Side-chain substitutions in a minibinder against a MoaD/ThiS family protein

A loop phenylalanine, flanked by prolines, a leucine and several basic residues, marked the binding site on the target, a MoaD/ThiS family protein from Acidobacteriota.

The target sequence was: MKIFIPTPLRVYADKQDAVQVDAQTVGEALSALTSQHPDLRKHLYSDEGKLRAFVNVYLNDEDVRYLPEKEGTTVSEADSLSIIPSIAGGR

The starting binder, a helical protein of 87 residues, was: SMNFYEKLFYIFVAASDVIDEADKVYEKLEAEASKGGNYESAYEALLEDYEALKKKVKEDPSEYNKAKLEMYEKVLDLIKKYIKEEQ

Modelled complex:
């Protein structure tokens, strides 16, 4: 599946706008991404291992925070993830 | 070129290398913007924190406090430009 990288982070992903990973869940996809590109880890995750407050992840067009299984949500090859800035002022 | 949200994200990505509290500052920004429904109330709330931090940096000019002050300056400048462009 593809993980789309926002412009400010592309320098940490070999200047790619998307990274291809193999994963069965959202969480596995993010883990595979940071394993392939270790420099992304500190910009996506705090030292406590939580996603940064200013980082959001969308599965296709849906914010993962509002999915029933969140990072445990099953994914397929037809799915994509997008790492996007949190929308300040959004509810 | 980057839009407002991408520029804001980049400031916090860069700050997170040095400022342990970058996430908390962002959370306050988001909470104030959500509460007011606009960036004007968020700007004013962060400006209060910035002015307090300016006094602290005069009394304790550590590299950490200086870096935190710089983060606030960048965030406030960006929000001010955004508010002006939104009319």
């Amino acid at each position: 599946m593809k993980i789309f990288i926002p412009t400010p982070l592309r320098v940490y992903a070999d200047k790619q706008d998307a990274v291809q990973v193999d994963a069965q869940t959202v969480g596995e996809a993010l883990s595979a991404l940071t394993s392939q590109h270790p420099d992304l880890r500190k910009h996506l995750y705090s030292d406590e291992g939580k996603l940064r407050a200013f980082v959001n992840v969308y599965l296709n067009d849906e914010d993962v925070r509002y999915l029933p299984e969140k990072e445990g949500t099953t994914v397929s090859e037809a799915d994509s993830l997008s790492i996007i800035p949190s929308i300040a002022g959004g509810r | 070129s980057m839009n407002f949200y991408e520029k804001l994200f980049y400031i916090f990505v860069a700050a997170s290398d040095v400022i342990d509290e970058a996430d908390k500052v962002y959370e306050k920004l988001e909470a104030e913007a959500s509460k007011g429904g606009n960036y004007e109330s968020a700007y004013e709330a962060l400006l209060e924190d910035y002015e307090a931090l300016k006094k602290k940096v005069k009394e304790d000019p550590s590299e950490y406090n200086k870096a935190k002050l710089e983060m606030y300056e960048k965030v406030l400048d960006l929000i001010k430009k955004y508010i002006k462009e939104e009319q």

In the binder's first helix, Phe9, Phe12 and Val13 gathered around that phenylalanine, target Phe54. In the second, Asp23 paired with target Arg52, while Tyr26 lay against target Ala53, Phe54 and Ser86. Each variant was compared with its parent, the best design up to that point. All structures and outcomes were computed, by predicting each complex and assessing its interface, and none was measured.

Following F12H, E27Q and A33Y, the target was predicted to be bound less well than by the parent. Binder Phe12 had rested on target Phe54 and Glu27 on target Ala53, while Ala33 had grazed target Ala88. The variant could not be placed reliably, so poorer nonpolar packing by histidine was only one possible cause.

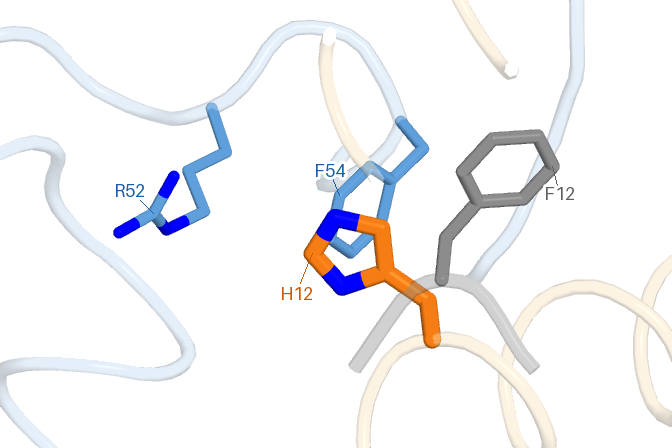
F12H is shown near target Arg52 and Phe54, with the old side chain gray, the new one orange and target residues blue. Throughout, dashed lines are the polar contacts of just the one model drawn; the text follows the consensus of the predictions, so the two can differ.

In the model, F12Q, D17L and D23V appeared to leave the binder worse at binding. No dependable pose emerged, but the substitutions removed an aromatic partner of target Phe54 and the carboxylates that had formed salt bridges with target Lys42 and Arg52. Any of these losses could have mattered.

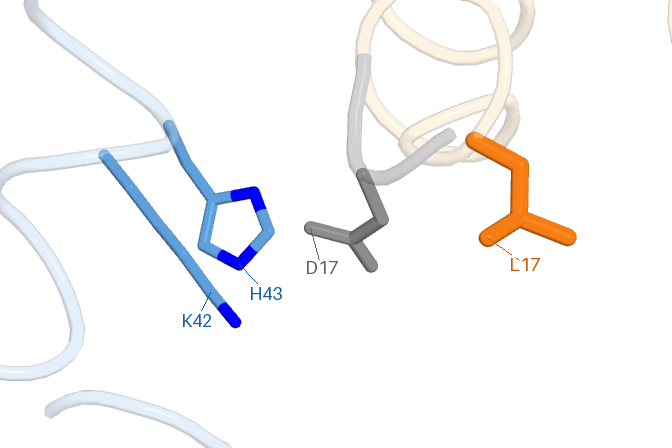
D17L is shown beside target Lys42 and His43, with the variant laid onto the parent's pose.

With V13I, binding was likely to be comparable to the parent's. Isoleucine met target Leu9, His43 and Phe54 just as valine had, suggesting that its extra carbon fitted but added little. Valine was retained.

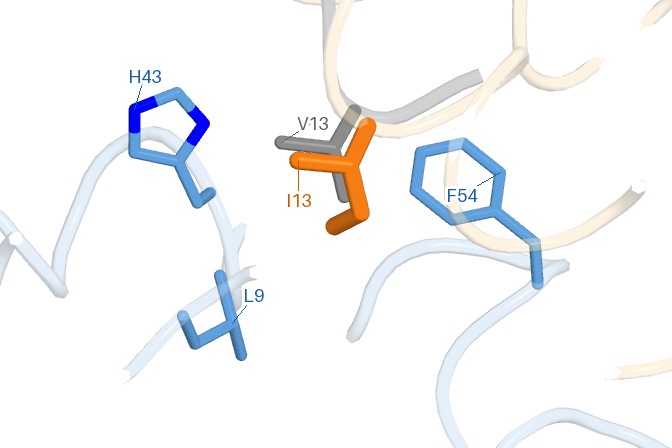
V13I is shown with target Leu9, His43 and Phe54.

According to the prediction, the variant carrying Y10L, F12V, S16E and D23W bound worse than the parent. It gave up rings that had touched target Pro8 and Phe54, charged a loop position at the edge of the interface, and lost the aspartate that paired with target Arg52. Its placement was uncertain, and these effects could not be separated.

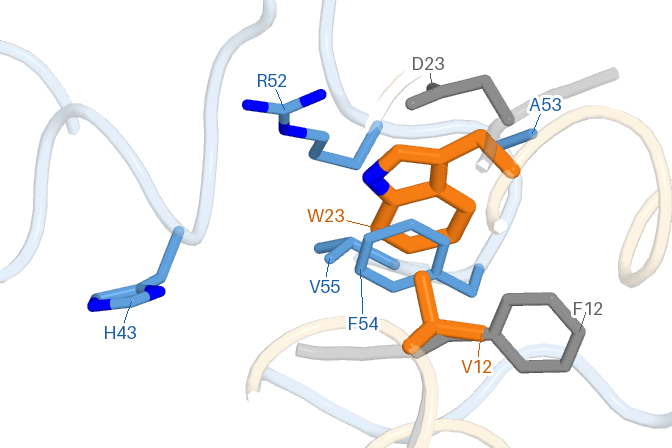
D23W and F12V are overlaid on the parent's pose near target Arg52, Ala53 and Phe54.

After Y5F, D23Y, E27K and A33M, the target was expected to be bound more weakly. Binder Tyr5 and Ala33 had made only glancing contacts. No trustworthy arrangement was found, but removing binder Asp23 and adding a lysine one turn away plausibly made the second helix a poorer match for the positive target Arg52.

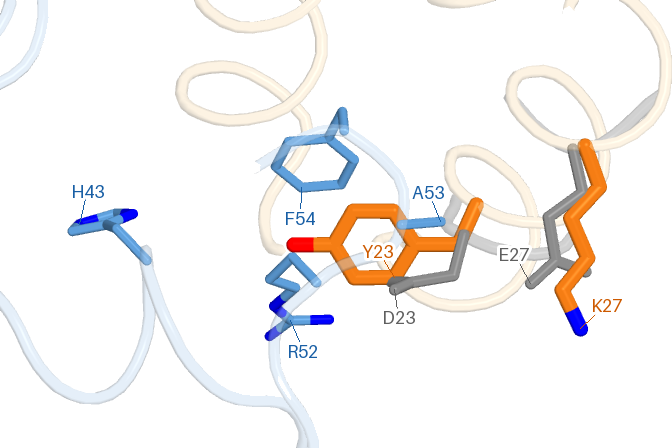
D23Y and E27K are overlaid on the parent's pose beside target Arg52, Ala53 and Phe54.

In the model, F9Y left the binder no better or worse at binding. Tyrosine kept target Pro8, Phe54 and Pro85 as neighbors but lost Pro6, Leu9 and Val55. Binder Val13 shifted from target Phe54 to Pro8, and binder Ile19 reached target Arg52 and Phe54, perhaps in compensation. The starting design remained the parent.

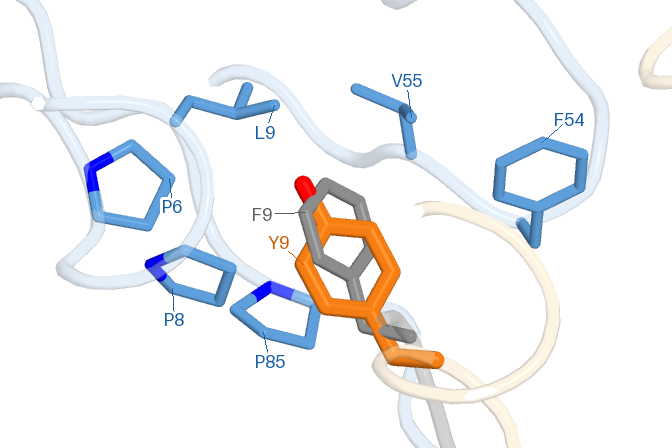
F9Y is shown among target Pro6, Pro8, Leu9, Phe54, Val55 and Pro85.

When Y5W, E27Q and Y39K were made, predicted binding was far better. In the first helix, Tyr5 had only brushed the target, whereas the larger tryptophan lay against target Ile87 and Ala88, a reasonable use of a broad ring on a nonpolar loop. Binder Gln27 still touched target Ala53, and Lys39, in the third helix, gave up the tyrosine's contact with target Ala88. Elsewhere, binder Ile19 settled on target Arg52 and Phe54, and the salt bridge from binder Asp17 to target Lys42 disappeared. Tryptophan offered a plausible explanation but was not tested alone. This variant became the parent.

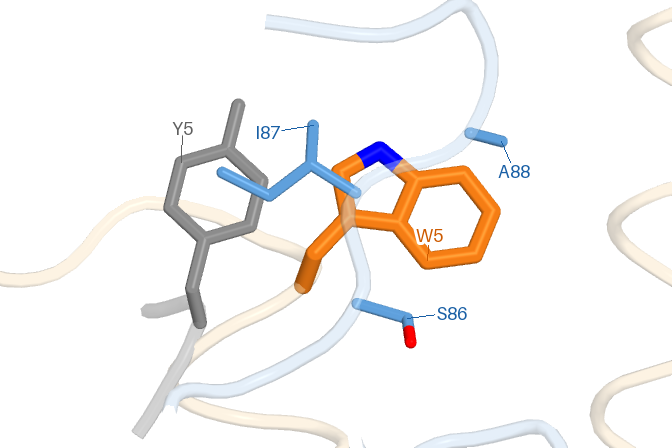
Y5W is shown with target Ser86, Ile87 and Ala88.

The A33V variant was predicted to bind worse than this parent. Alanine, in the second helix, had skimmed target Ala88, and valine came just as lightly against target Gly89. These contacts did not explain the decline, and alanine stayed.

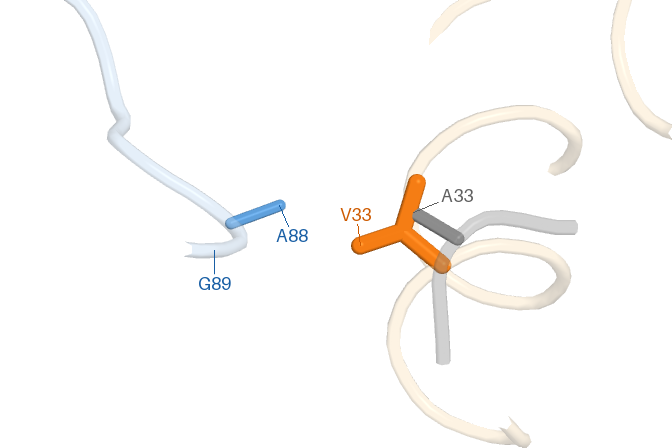
A33V is shown beside target Ala88 and Gly89.

Following Q27E, the target was predicted to be bound better than by the parent. Both side chains rested on target Ala53, so the benefit may have come from restoring negative charge in the neighborhood of target Arg52. The reversion was carried forward, and it implied that the earlier large gain had come from Y5W, Y39K or both.

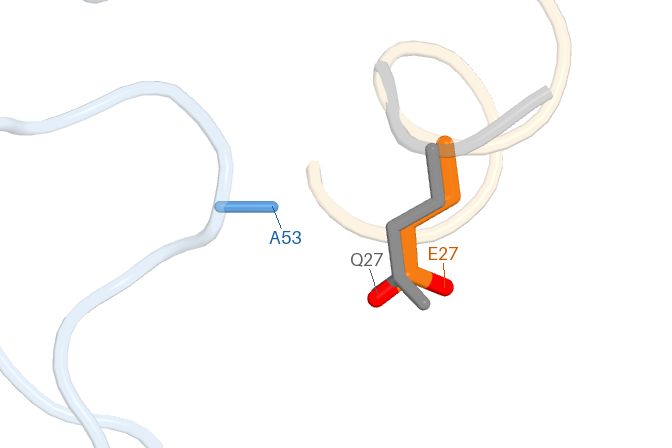
Q27E is shown next to target Ala53.

In the model, Y26M appeared to leave the binder far worse at binding. Methionine kept target Ala53 and Phe54 but lost Ser86. Binder Trp5, Asp23 and Glu27 also parted from target Ile87, Phe54 and Ala53, respectively. In this parent the tyrosine seemed to support the surrounding interface, and it was retained.

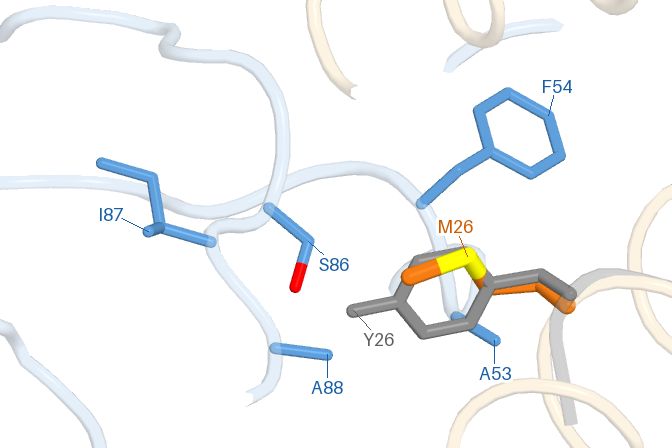
Y26M is shown with target Ala53, Phe54, Ser86 and Ile87.

With F4D, Y26F and E30I, binding was likely to be far poorer. Binder Phe4 had made no lasting contact, Tyr26 had spanned two target loops, and Glu30 had touched target Ala88. Loss of the tyrosine hydroxyl was one candidate cause, but without a reliable pose the result remained unexplained.

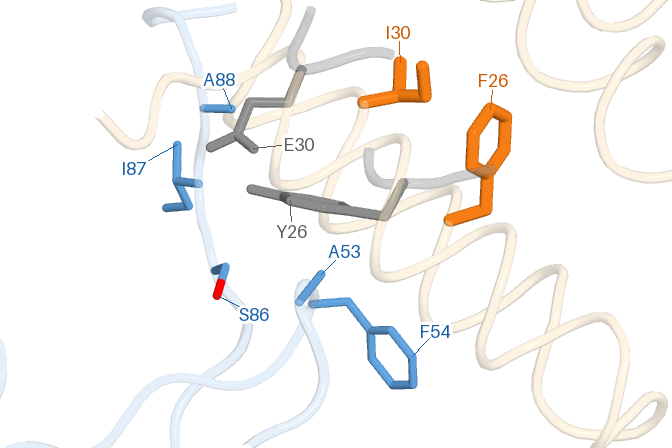
Y26F and E30I are overlaid on the parent's pose near target Phe54, Ser86 and Ala88.

According to the prediction, the variant with S16P, I19P and E30Q bound far worse than the parent. Binder Ser16 had leaned on target His43, Ile19 on target Arg52 and Phe54, and Glu30 on target Ala88. The new contacts were uncertain. Proline restricts the backbone and lacks an amide hydrogen, so the prolines may have distorted the loop and the start of the second helix.

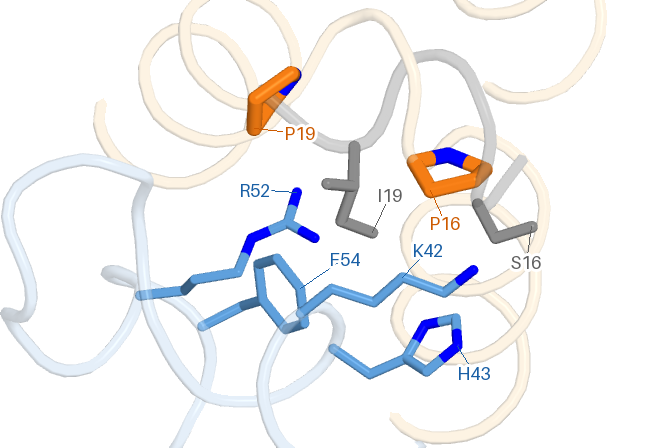
I19P and S16P are shown with target Lys42, His43, Arg52 and Phe54.

After F12R, D20A, E27Q and E86K, the target was expected to be bound far more weakly. Binder Phe12 had covered target Phe54, and Asp20, although near the like charge of target Asp47, had paired with target Arg52. Binder Glu86 had no regular partner on the target. No convincing complex resulted, but every substitution made the binder more positive, which probably suited this basic site poorly.

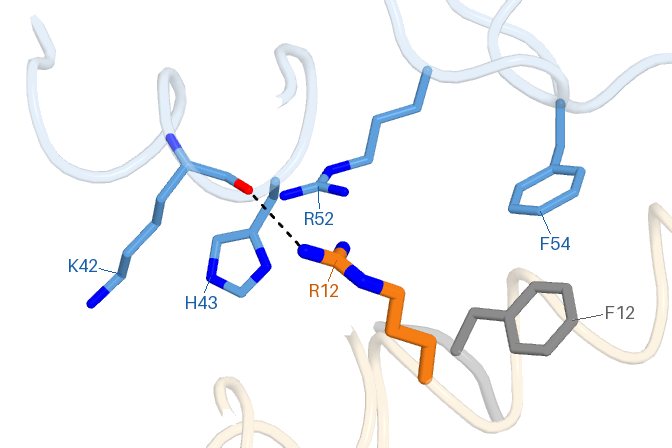
F12R is shown near target Lys42, His43, Arg52 and Phe54.

In the model, I19L, Y26M, E30Q and I79L left the binder far better at binding. Leucine at position 19 met target Lys42 and His43 in place of Arg52 and Phe54. Binder Met26 kept the tyrosine's partners, target Ala53, Phe54 and Ser86, and added Ile87, while binder Asp23 gained packing against target Ala53. Binder Gln30 stayed on target Ala88, and Leu79, in the fourth helix, made no sustained contact. Because Y26M alone had been strongly unfavorable, its companions may have changed the fit enough for the flexible methionine to reach along the target loop. No single substitution could be credited, and all four passed into the new parent.

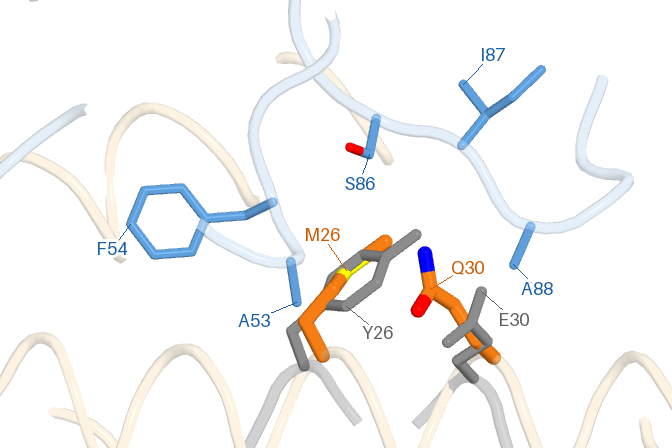
Y26M and E30Q are shown with target Ala53, Phe54, Ser86, Ile87 and Ala88.

When V13Y was made, computed binding was far poorer. Tyrosine kept valine's contacts with target Pro8 and Leu9 and added Phe54 and Pro85, and binder Leu19 also reached target Phe54. However, binder Trp5, Phe9 and Asp23 lost their packing on target Ala88, Leu9 and Ala53, respectively. The bulky ring apparently gained its contacts by displacing others, and it was not kept.

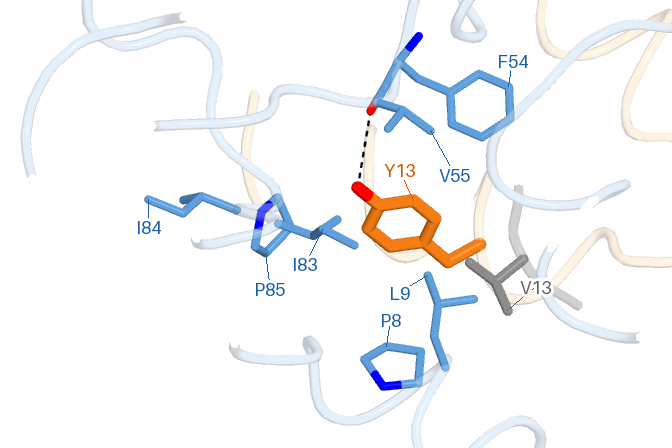
V13Y is shown among target Pro8, Leu9, Phe54 and Pro85.

The variant with F12M, L19V, E27Q and A33G was predicted to bind far worse than the parent. The original side chains had all touched the target: Phe12 at target Phe54, Leu19 at target Lys42 and His43, Glu27 at target Ala53, and Ala33 at target Ala88. Reduced packing and the loss of a negative charge were possible causes, although the model could not position this variant with confidence.

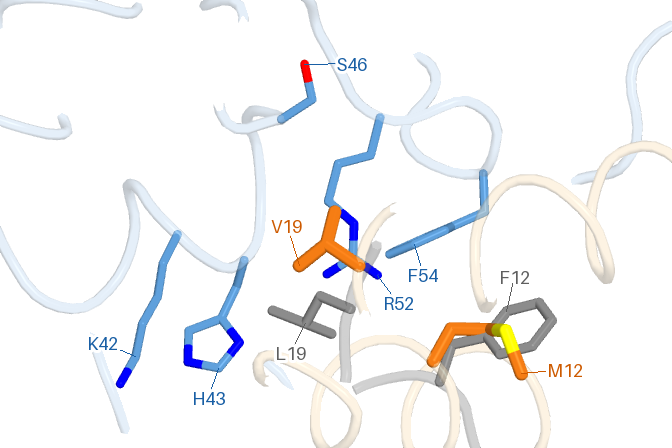
L19V and F12M are shown near target Lys42, His43 and Phe54.

The best design therefore carried Y5W, I19L, Y26M, E30Q, Y39K and I79L. Its interface was modelled confidently, and it was predicted to bind far better than the starting binder.

Its sequence was: SMNFWEKLFYIFVAASDVLDEADKVMEKLQAEASKGGNKESAYEALLEDYEALKKKVKEDPSEYNKAKLEMYEKVLDLLKKYIKEEQ

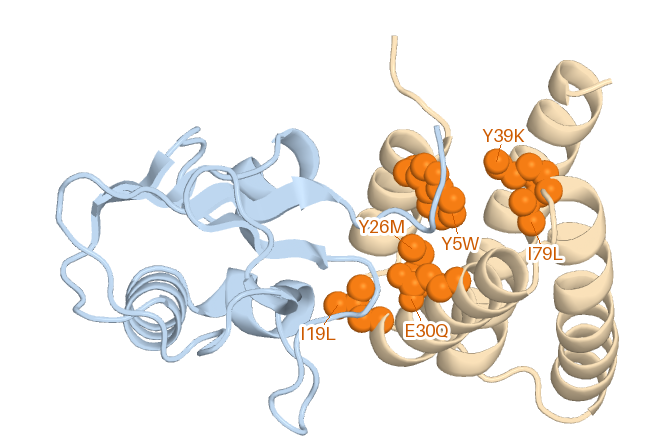
The final complex is shown with the target pale blue, the binder pale orange and the side chains that differ from the start as orange spheres.

For this target, the predictions favored a nonpolar face on the binder's first helix: Trp5 against target Ile87 and Ala88, phenylalanine or tyrosine at position 9 among the target prolines, Tyr10 on target Pro8, and Phe12 on target Phe54. Position 13 suited a compact aliphatic residue, valine or isoleucine. On the second helix they favored Asp20 and Asp23 paired with target Arg52, and glutamate over glutamine at position 27. Position 26 needed to span the target loops, which tyrosine did and methionine did well only in the design that also carried Leu19, Gln30 and Leu79.

The predictions disfavored tyrosine at binder position 13 and valine in place of Ala33. They also went against variants that replaced binder Phe12 or Asp23, put prolines near the start of the second helix, or added positive charge facing the target's basic residues, although those changes were tested only in combination with others.